# Mutating a minibinder against an amino acid racemase

A tyrosine stood out at one end of the site on this amino acid racemase, its ring surrounded by leucines and an arginine from an 86-residue helical minibinder. All binding outcomes here were inferred from computed structures, and nothing was measured.

Target sequence: MPVRPPLHIGIVACSAEGAALCYRTICAEGAQRLGPHAHPEVSLHSLSLADYVACLERNDLAGVGALMLTSADRLARAGADFLICPDNTIHQALGHVLPQSPLPWLHIAEEVAAQAAARGLRRIGILGTRWLVDSPVYPDKLQARGLDYVRPAPADRDLLARVIMDELVYGVFKPESVALLQGVVARLRDAGCDAVVLGCTELPLVLNDANCVLPTLDSTRILARAALDRALA

Starting binder: MRSARLERLVREARRVAREVYREAEYDLGEEKAEEFERLADEGDGAGFMRLAEELYEFAERRDAASREARRLYEQLKYLKAQAMFS

Predicted complex (target, then binder):
Amino acid sequence: MPVRPPLHIGIVACSAEGAALCYRTICAEGAQRLGPHAHPEVSLHSLSLADYVACLERNDLAGVGALMLTSADRLARAGADFLICPDNTIHQALGHVLPQSPLPWLHIAEEVAAQAAARGLRRIGILGTRWLVDSPVYPDKLQARGLDYVRPAPADRDLLARVIMDELVYGVFKPESVALLQGVVARLRDAGCDAVVLGCTELPLVLNDANCVLPTLDSTRILARAALDRALA
Amino acid sequence: MRSARLERLVREARRVAREVYREAEYDLGEEKAEEFERLADEGDGAGFMRLAEELYEFAERRDAASREARRLYEQLKYLKAQAMFS
Repeated sequence: MPVRPPLHIGIVACSAEGAALCYRTICAEGAQRLGPHAHPEVSLHSLSLADYVACLERNDLAGVGALMLTSADRLARAGADFLICPDNTIHQALGHVLPQSPLPWLHIAEEVAAQAAARGLRRIGILGTRWLVDSPVYPDKLQARGLDYVRPAPADRDLLARVIMDELVYGVFKPESVALLQGVVARLRDAGCDAVVLGCTELPLVLNDANCVLPTLDSTRILARAALDRALA
Repeated sequence: MRSARLERLVREARRVAREVYREAEYDLGEEKAEEFERLADEGDGAGFMRLAEELYEFAERRDAASREARRLYEQLKYLKAQAMFS
């Protein structure tokens, strides 16, 4: 029986940091699965971040979806077999994309929810920027699998937003700020959570299984691994 | 301890501060360079961004090293905007 080549992964990129991290994860872990230097074919399409910013500042999710669909069409023409987007926030727009998409998609929060379920986790604390924490992106996918979720308390959402936006984005990793974030995780544990999702690319720079009282679910790397699994299945 | 990203930002910010004030006020350029250093050591990213903005506004009014000051400020804004989409 002939061995089928891996499927071609298409990355709909928004931010450069998240897209690059996802791409590097696929390539490096692909080699672990397929042998030295090997990974599935990957195409990445990135419209200007400014276009996405303009849409989000207007609260125009249909506009965000149109940008995502533009990239989807170009990746389909490049030969991609399925699509991923390593940006948590713009998954809010996938409802505008899926009905018209030329290709199937993986969903970052669905992949996190699936891993949580497979590990027997029951109640997930949601960490991320304000845009993500306030969105239905994770609640909708967790609930669809019968899992509970907890958003941080309002003061903890402010703390997360401040540390991410004013420190982590600049590469500032203050020990006292990390301790404050670890405190947010502890309060989520007290609220009955058995894991937290790191719903952005910045939080994994300072939070992990070794320094938190709960397991951490690194959303970007989970998506990259799910894409590898799909490509190799 | 400083990440590689912060180290590069500090180095560039100090250089730009000195260049922006080179013709106007030697001591002020050194004071702003020292302020960037202090903000980085304190981990005050918001203060770092505000100082970069101040530098750009001054440079634009004086047409002194405004390209470099603009680039620094725009770089910091870009880093912040990416977090909206992470």

That tyrosine, target Tyr170, met binder Arg5, Leu9, Leu76 and Leu79. The end of the binder's fourth helix reached a pocket around target Cys14, Leu49 and Ile90. Each mutant was made from the best design so far, called the parent, and compared with it.

## Phe85 to His

The predicted effect of Phe85 to His on affinity was detrimental. Near the binder's C-terminus, phenylalanine had rested among target Cys14, Leu49, Tyr52, Val53, Leu56 and Ile90. Histidine gained a hydrogen bond to target Asp87 but lost Val53 and Ile90. The new bond probably did not repay the cost of putting a polar ring in a largely hydrophobic pocket.

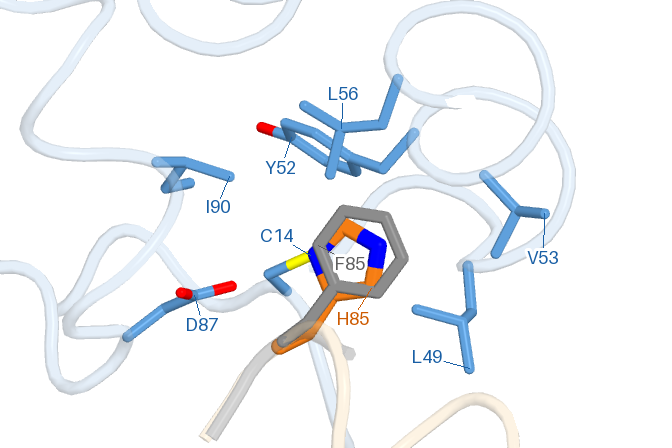
Phe85 to His near target Cys14, Tyr52, Asp87 and Ile90, with the old side chain gray, the new one orange and target residues blue. In every panel, a dashed line is a polar contact in that particular model; the discussion ignores those that don't recur across predictions.

## Ser3 to Ile

With Ser3 changed to Ile, the binder was predicted to bind the target far less readily. Serine, in the N-terminal loop, had hydrogen-bonded to the backbone of target Gly171 and lain against Phe173. The mutant could not be placed reliably, so the missing hydroxyl and added bulk were only plausible causes.

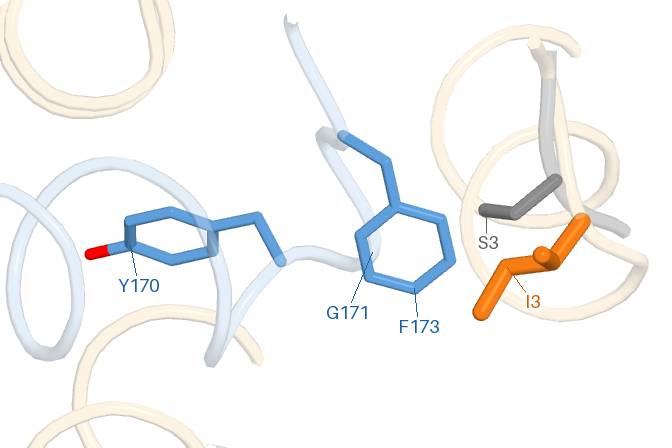
Ser3 to Ile beside target Tyr170, Gly171 and Phe173.

## Ser3 to Asp

Ser3 to Asp, modelled against the target, was unfavorable. Aspartate still touched target Gly171 and Phe173, but the hydrogen bond was gone, as was a distant one between binder Phe85 and target Ser15. Neither isoleucine nor charged aspartate can donate a side-chain hydrogen bond, which suggested that serine's small hydroxyl mattered.

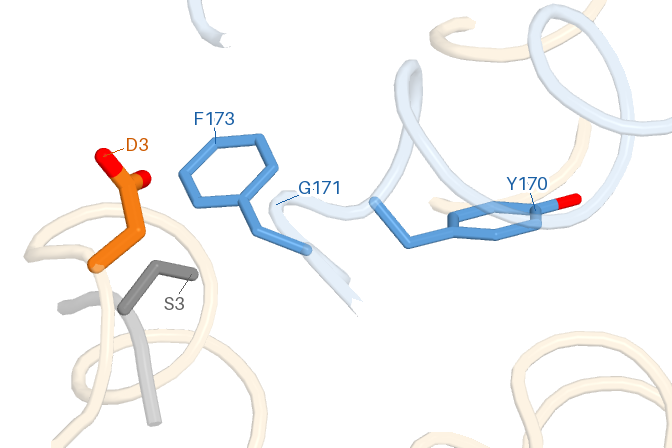
Ser3 to Asp beside target Tyr170, Gly171 and Phe173.

## Gly45 to Thr

Versus the parent, the Gly45 to Thr mutant was expected to bind far worse. Glycine, in the third helix, had only grazed target Asp166 and Tyr170, and the mutant gave no trustworthy complex. Glycine allows a very close approach, so there may have been no room for a branched side chain.

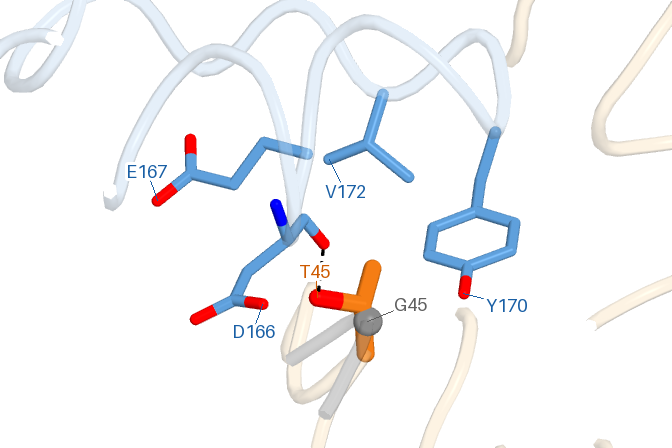
Gly45 to Thr near target Asp166, Glu167, Tyr170 and Val172.

## Ala83 to Ile

What Ala83 to Ile did, basically, was reduce predicted binding. Alanine, in the fourth helix, had sat against target Met165, and isoleucine reached Ile164 and Glu202 as well. The extra contact may have come with crowding, or with a cost for shielding the glutamate's charge from water.

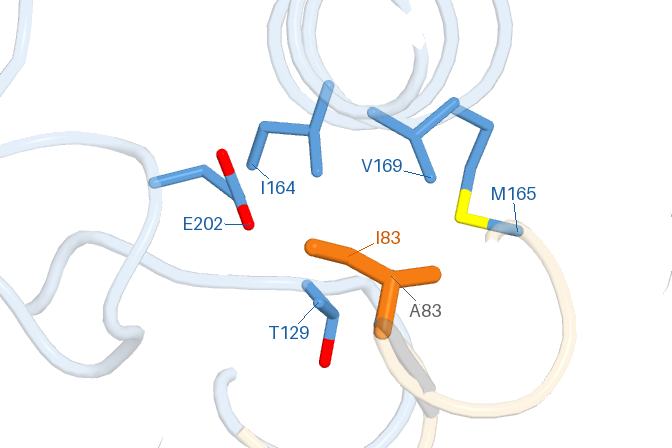
Ala83 to Ile among target Ile164, Met165 and Glu202.

## Met49 to Leu

Met49 to Leu was favorable for computed binding, and this mutant became the parent. Both side chains, in the binder's third helix, merely brushed target Tyr170, so the contacts did not explain the gain. The less flexible leucine may have steadied the binder's own packing next to the tyrosine.

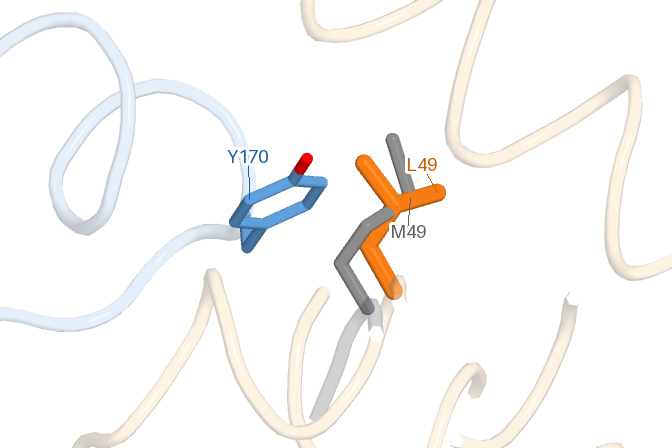
Binder Met49 to Leu beside target Tyr170.

## Leu6 to Glu

The expected effect of Leu6 to Glu on affinity was detrimental. Both residues, in the first helix, lay against target Val172. A valine side chain offers a carboxylate no polar partner, which probably made leucine the better neighbor.

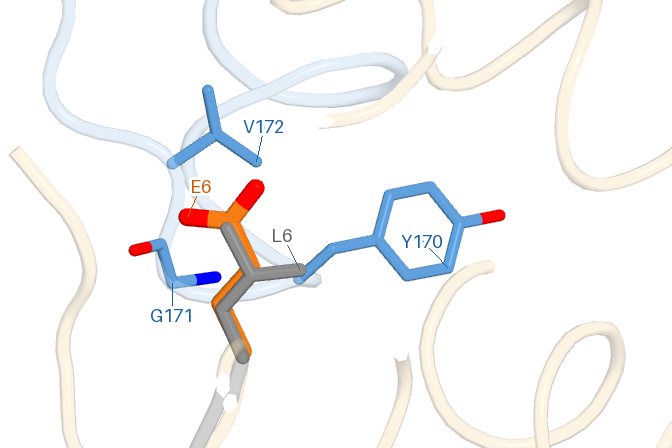
Leu6 to Glu near target Tyr170, Gly171 and Val172.

## Met84 to Gln

With Met84 changed to Gln, the binder was predicted to bind about as before, and the parent was retained. Glutamine kept this fourth-helix position's contacts with target Leu56 and Trp131 and its backbone hydrogen bond to Thr89. The neighboring binder backbone gained bonds to target Asn88 and Thr89 and lost the one to Ser15. A polar side chain of similar length seemed an adequate substitute.

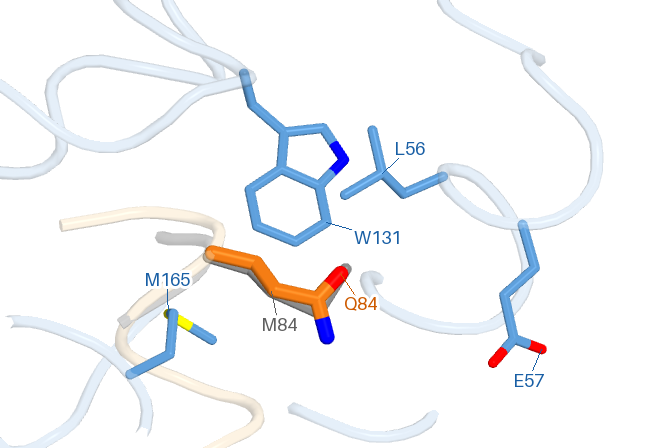
Met84 to Gln among target Leu56, Glu57, Trp131 and Met165.

## Glu19 to Ala

Glu19 to Ala, modelled against the target, was favorable and was carried forward alongside Leu49. Neither residue at this first-helix position made lasting contact with the target, so the interface offered no explanation. Alanine's strong preference for helices, or the removal of a charge, may have helped indirectly.

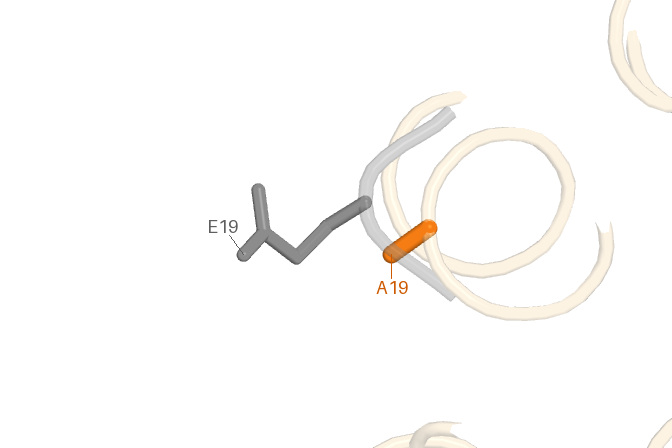
Glu19 to Ala, with no target residue close enough to be drawn.

## Arg5 to Leu

Versus the parent, the Arg5 to Leu mutant was expected to bind about equally well, and it was not adopted. Arginine, in the first helix, had formed a salt bridge with target Glu17 and a hydrogen bond to the backbone of Val169. Leucine kept only the packing against target Tyr170. The polar links apparently brought little net benefit, or hydrophobic contact made up for them.

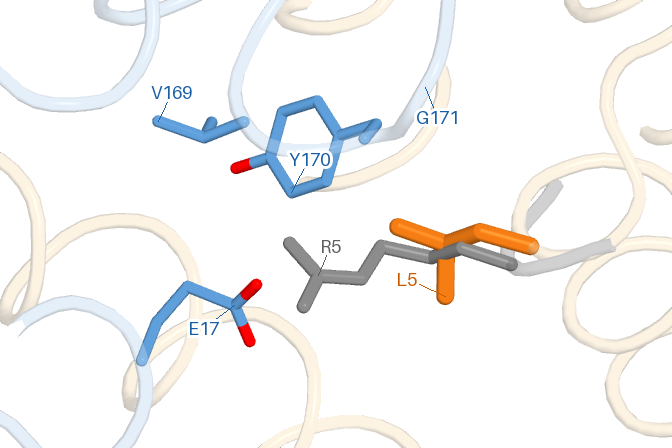
Arg5 to Leu near target Glu17, Val169 and Tyr170.

## Lys80 to Arg

What Lys80 to Arg did was sharply reduce predicted binding. Lysine, in the fourth helix, had lain along target Met165 and formed a salt bridge with Asp166. Arginine kept both and added a hydrogen bond to the Met165 backbone, so the contacts did not account for the loss. Its broad guanidinium group may have been hard to accommodate.

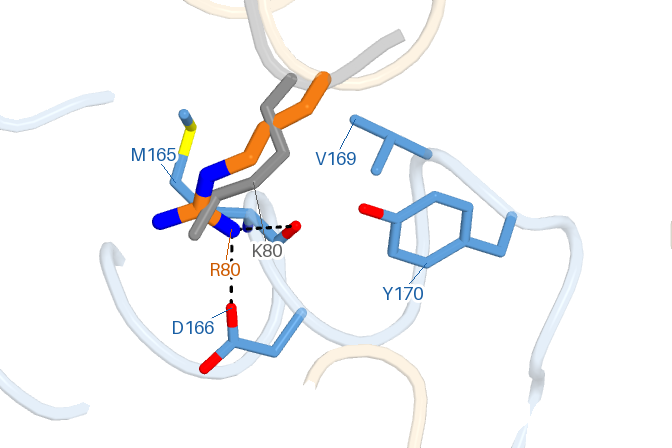
Lys80 to Arg near target Met165, Asp166 and Tyr170.

## Gly45 to Leu

Gly45 to Leu was strongly unfavorable for computed binding. Where glycine had skimmed target Asp166 and Tyr170, leucine, like threonine, left the binder without a dependable placement. Similar results from differently shaped side chains strengthened the inference that space was tight here.

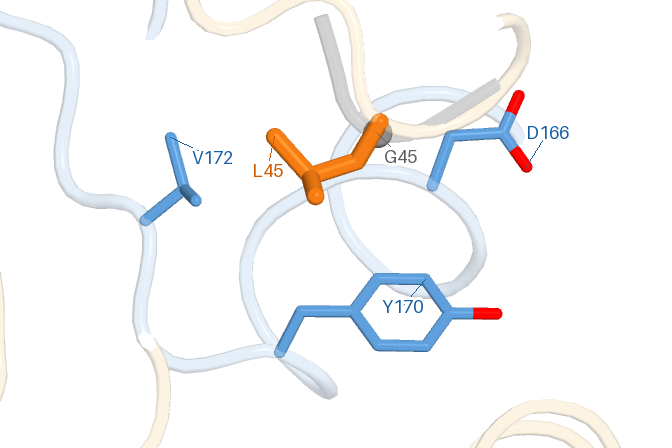
Gly45 to Leu near target Asp166, Tyr170 and Val172.

## Lys80 to Met, Ala81 to Leu and Phe85 to Val

The predicted joint effect of Lys80 to Met, Ala81 to Leu and Phe85 to Val on affinity was beneficial, and all three fourth-helix mutations entered the parent. Methionine stayed against target Met165 while giving up the salt bridge to Asp166. Leucine settled onto target Val53, which alanine had hardly reached.

Valine lost the ring's contacts with target Tyr52, Val53 and Leu56, kept Cys14, Leu49 and Ile90, and added Ser15 and Asp87. Its backbone hydrogen-bonded to those of target Asn88 and Thr89, and binder Ser86 gained a similar bond to Asn88. Elsewhere, binder Tyr78 and Met84 picked up target Ala16 and Val53, respectively, while binder Leu79 and Ser86 lost target Tyr170 and Thr201.

The smaller valine may have let the helix end seat more closely while Leu81 covered vacated surface, but no mutation could be credited alone.

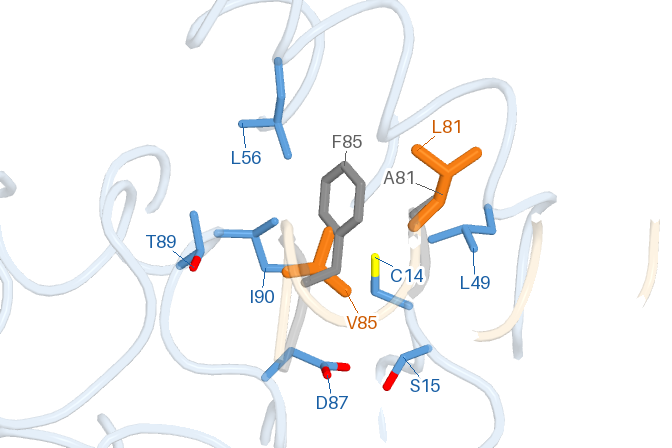
Phe85 to Val and Ala81 to Leu among target Cys14, Leu49, Asp87, Thr89 and Ile90.

## Met80 to Phe

With Met80 changed to Phe, the binder was predicted to bind the target less readily. The ring kept the contact with target Met165, and binder Leu79 regained target Tyr170, so no lost contact explained the decline. Together with the arginine result, it suggested that position 80 suited a slender chain better than one ending in a wide, flat group.

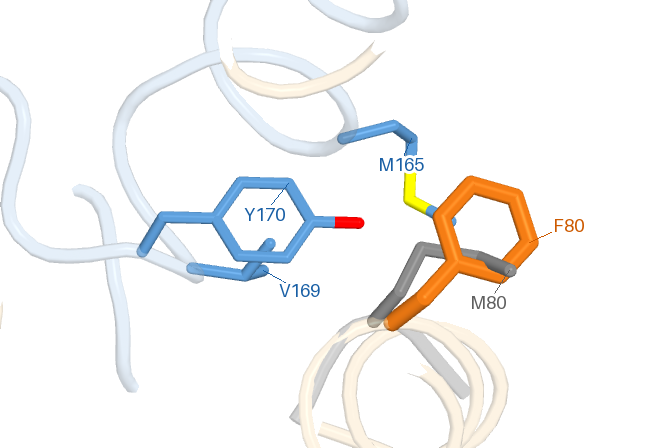
Met80 to Phe near target Met165, Val169 and Tyr170.

## Arg5 to Phe, Glu42 to Asn and Met84 to Leu

Arg5 to Phe, Glu42 to Asn and Met84 to Leu, modelled together against the target, were highly unfavorable. In the parent, Arg5 had engaged target Glu17, Val169 and Tyr170, Glu42 in the second helix had just reached target Lys174, and Met84 had leaned on target Val53 and Trp131. The mutant's position was too uncertain to read new contacts. Positions 5 and 84 had each tolerated another substitution, but the blame here could not be apportioned.

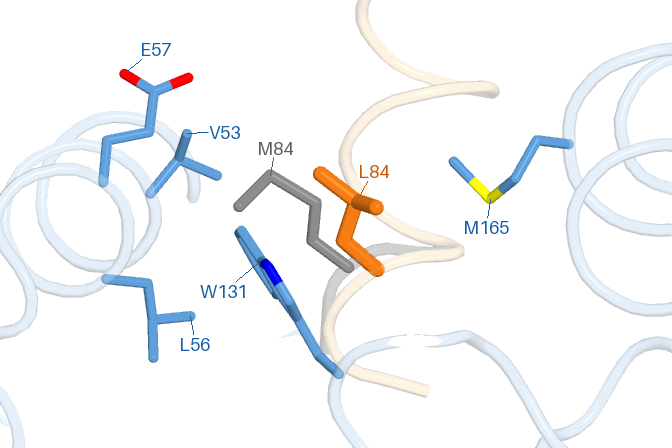
Met84 to Leu among target Val53, Leu56, Trp131 and Met165.

## Gly43 to Ala, Leu49 to Tyr and Leu79 to Ile

Versus the parent, the mutant combining Gly43 to Ala, Leu49 to Tyr and Leu79 to Ile was expected to bind far worse. The original residues had made only glancing contacts: Gly43, in a loop, with target Glu167, Val172 and Lys174; Leu49 with target Tyr170; and Leu79 with target Glu17 and Val169. No convincing complex emerged. A strained loop or disturbed packing within the binder was possible, though no mutation was tested separately.

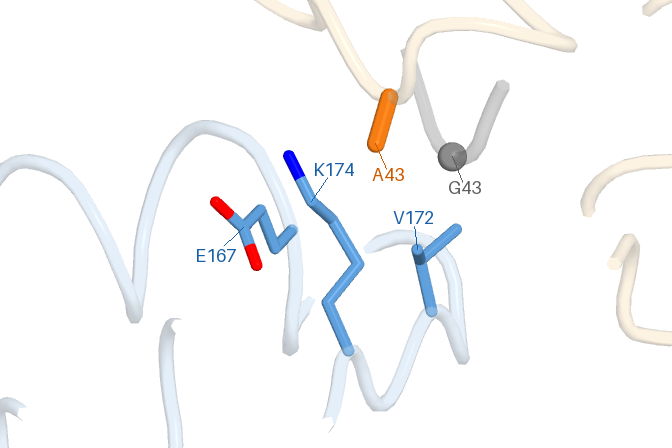
Gly43 to Ala near target Glu167, Val172 and Lys174.

## Leu49 to Val

What binder Leu49 to Val did, basically, was weaken predicted binding. Valine made fuller contact with target Tyr170 than leucine had, but target Asp166 lost both its backbone hydrogen bond with binder Gly45 and its packing with binder Ala46. The shorter, beta-branched residue may have shifted the third helix, gaining one contact at the expense of more useful ones.

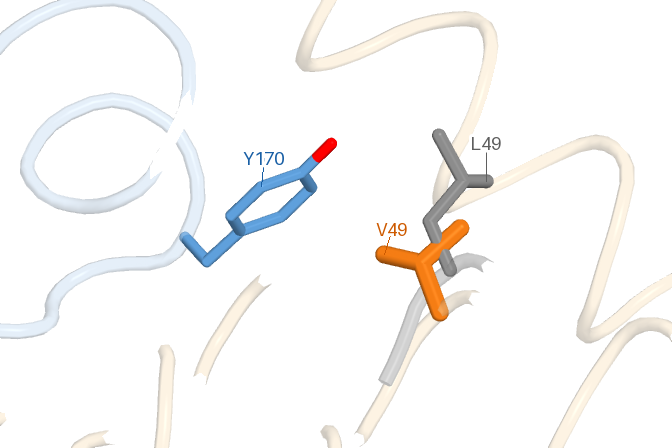
Binder Leu49 to Val beside target Tyr170.

## The final design

The best design carried Glu19 to Ala, Met49 to Leu, Lys80 to Met, Ala81 to Leu and Phe85 to Val. It was predicted to bind far better than the starting binder, and its interface was modelled with confidence.

Final binder: MRSARLERLVREARRVARAVYREAEYDLGEEKAEEFERLADEGDGAGFLRLAEELYEFAERRDAASREARRLYEQLKYLMLQAMVS

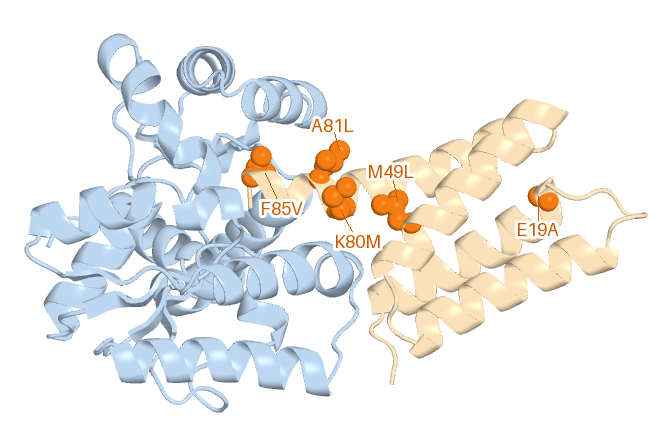
The final complex, with the target pale blue, the binder pale orange and side chains that differ from the start as orange spheres.

## What this target wanted

Around target Tyr170 and the following loop, the predictions favored a small hydrogen-bond donor at binder position 3 and a hydrophobic side chain at 6. Binder Leu9 and Leu76 flanked the tyrosine but were never varied, and position 5 accepted arginine or leucine. Near target Asp166, the preference was for glycine at binder position 45, supported by leucine at 49. Away from the interface, alanine did better than glutamate at 19.

Along the binder's fourth helix, the predictions favored a small alanine at 83 and the hydrophobic combination of Met80, Leu81 and Val85, with methionine or glutamine tolerated at 84. Hydrogen bonds anchored this end in the model, from binder Gln82 to the backbone of target Ala16 and Glu17, and from binder residues 84 to 86 to target Asn88, Thr89 and Glu202.

The predictions argued against bulk at binder positions 45 and 83, wide side chains at 80, valine at 49, negative charge at 3 or 6, isoleucine at 3 and histidine at 85. Overall, they seemed to favor side chains that fitted the available space over those that simply added a contact or a hydrogen bond.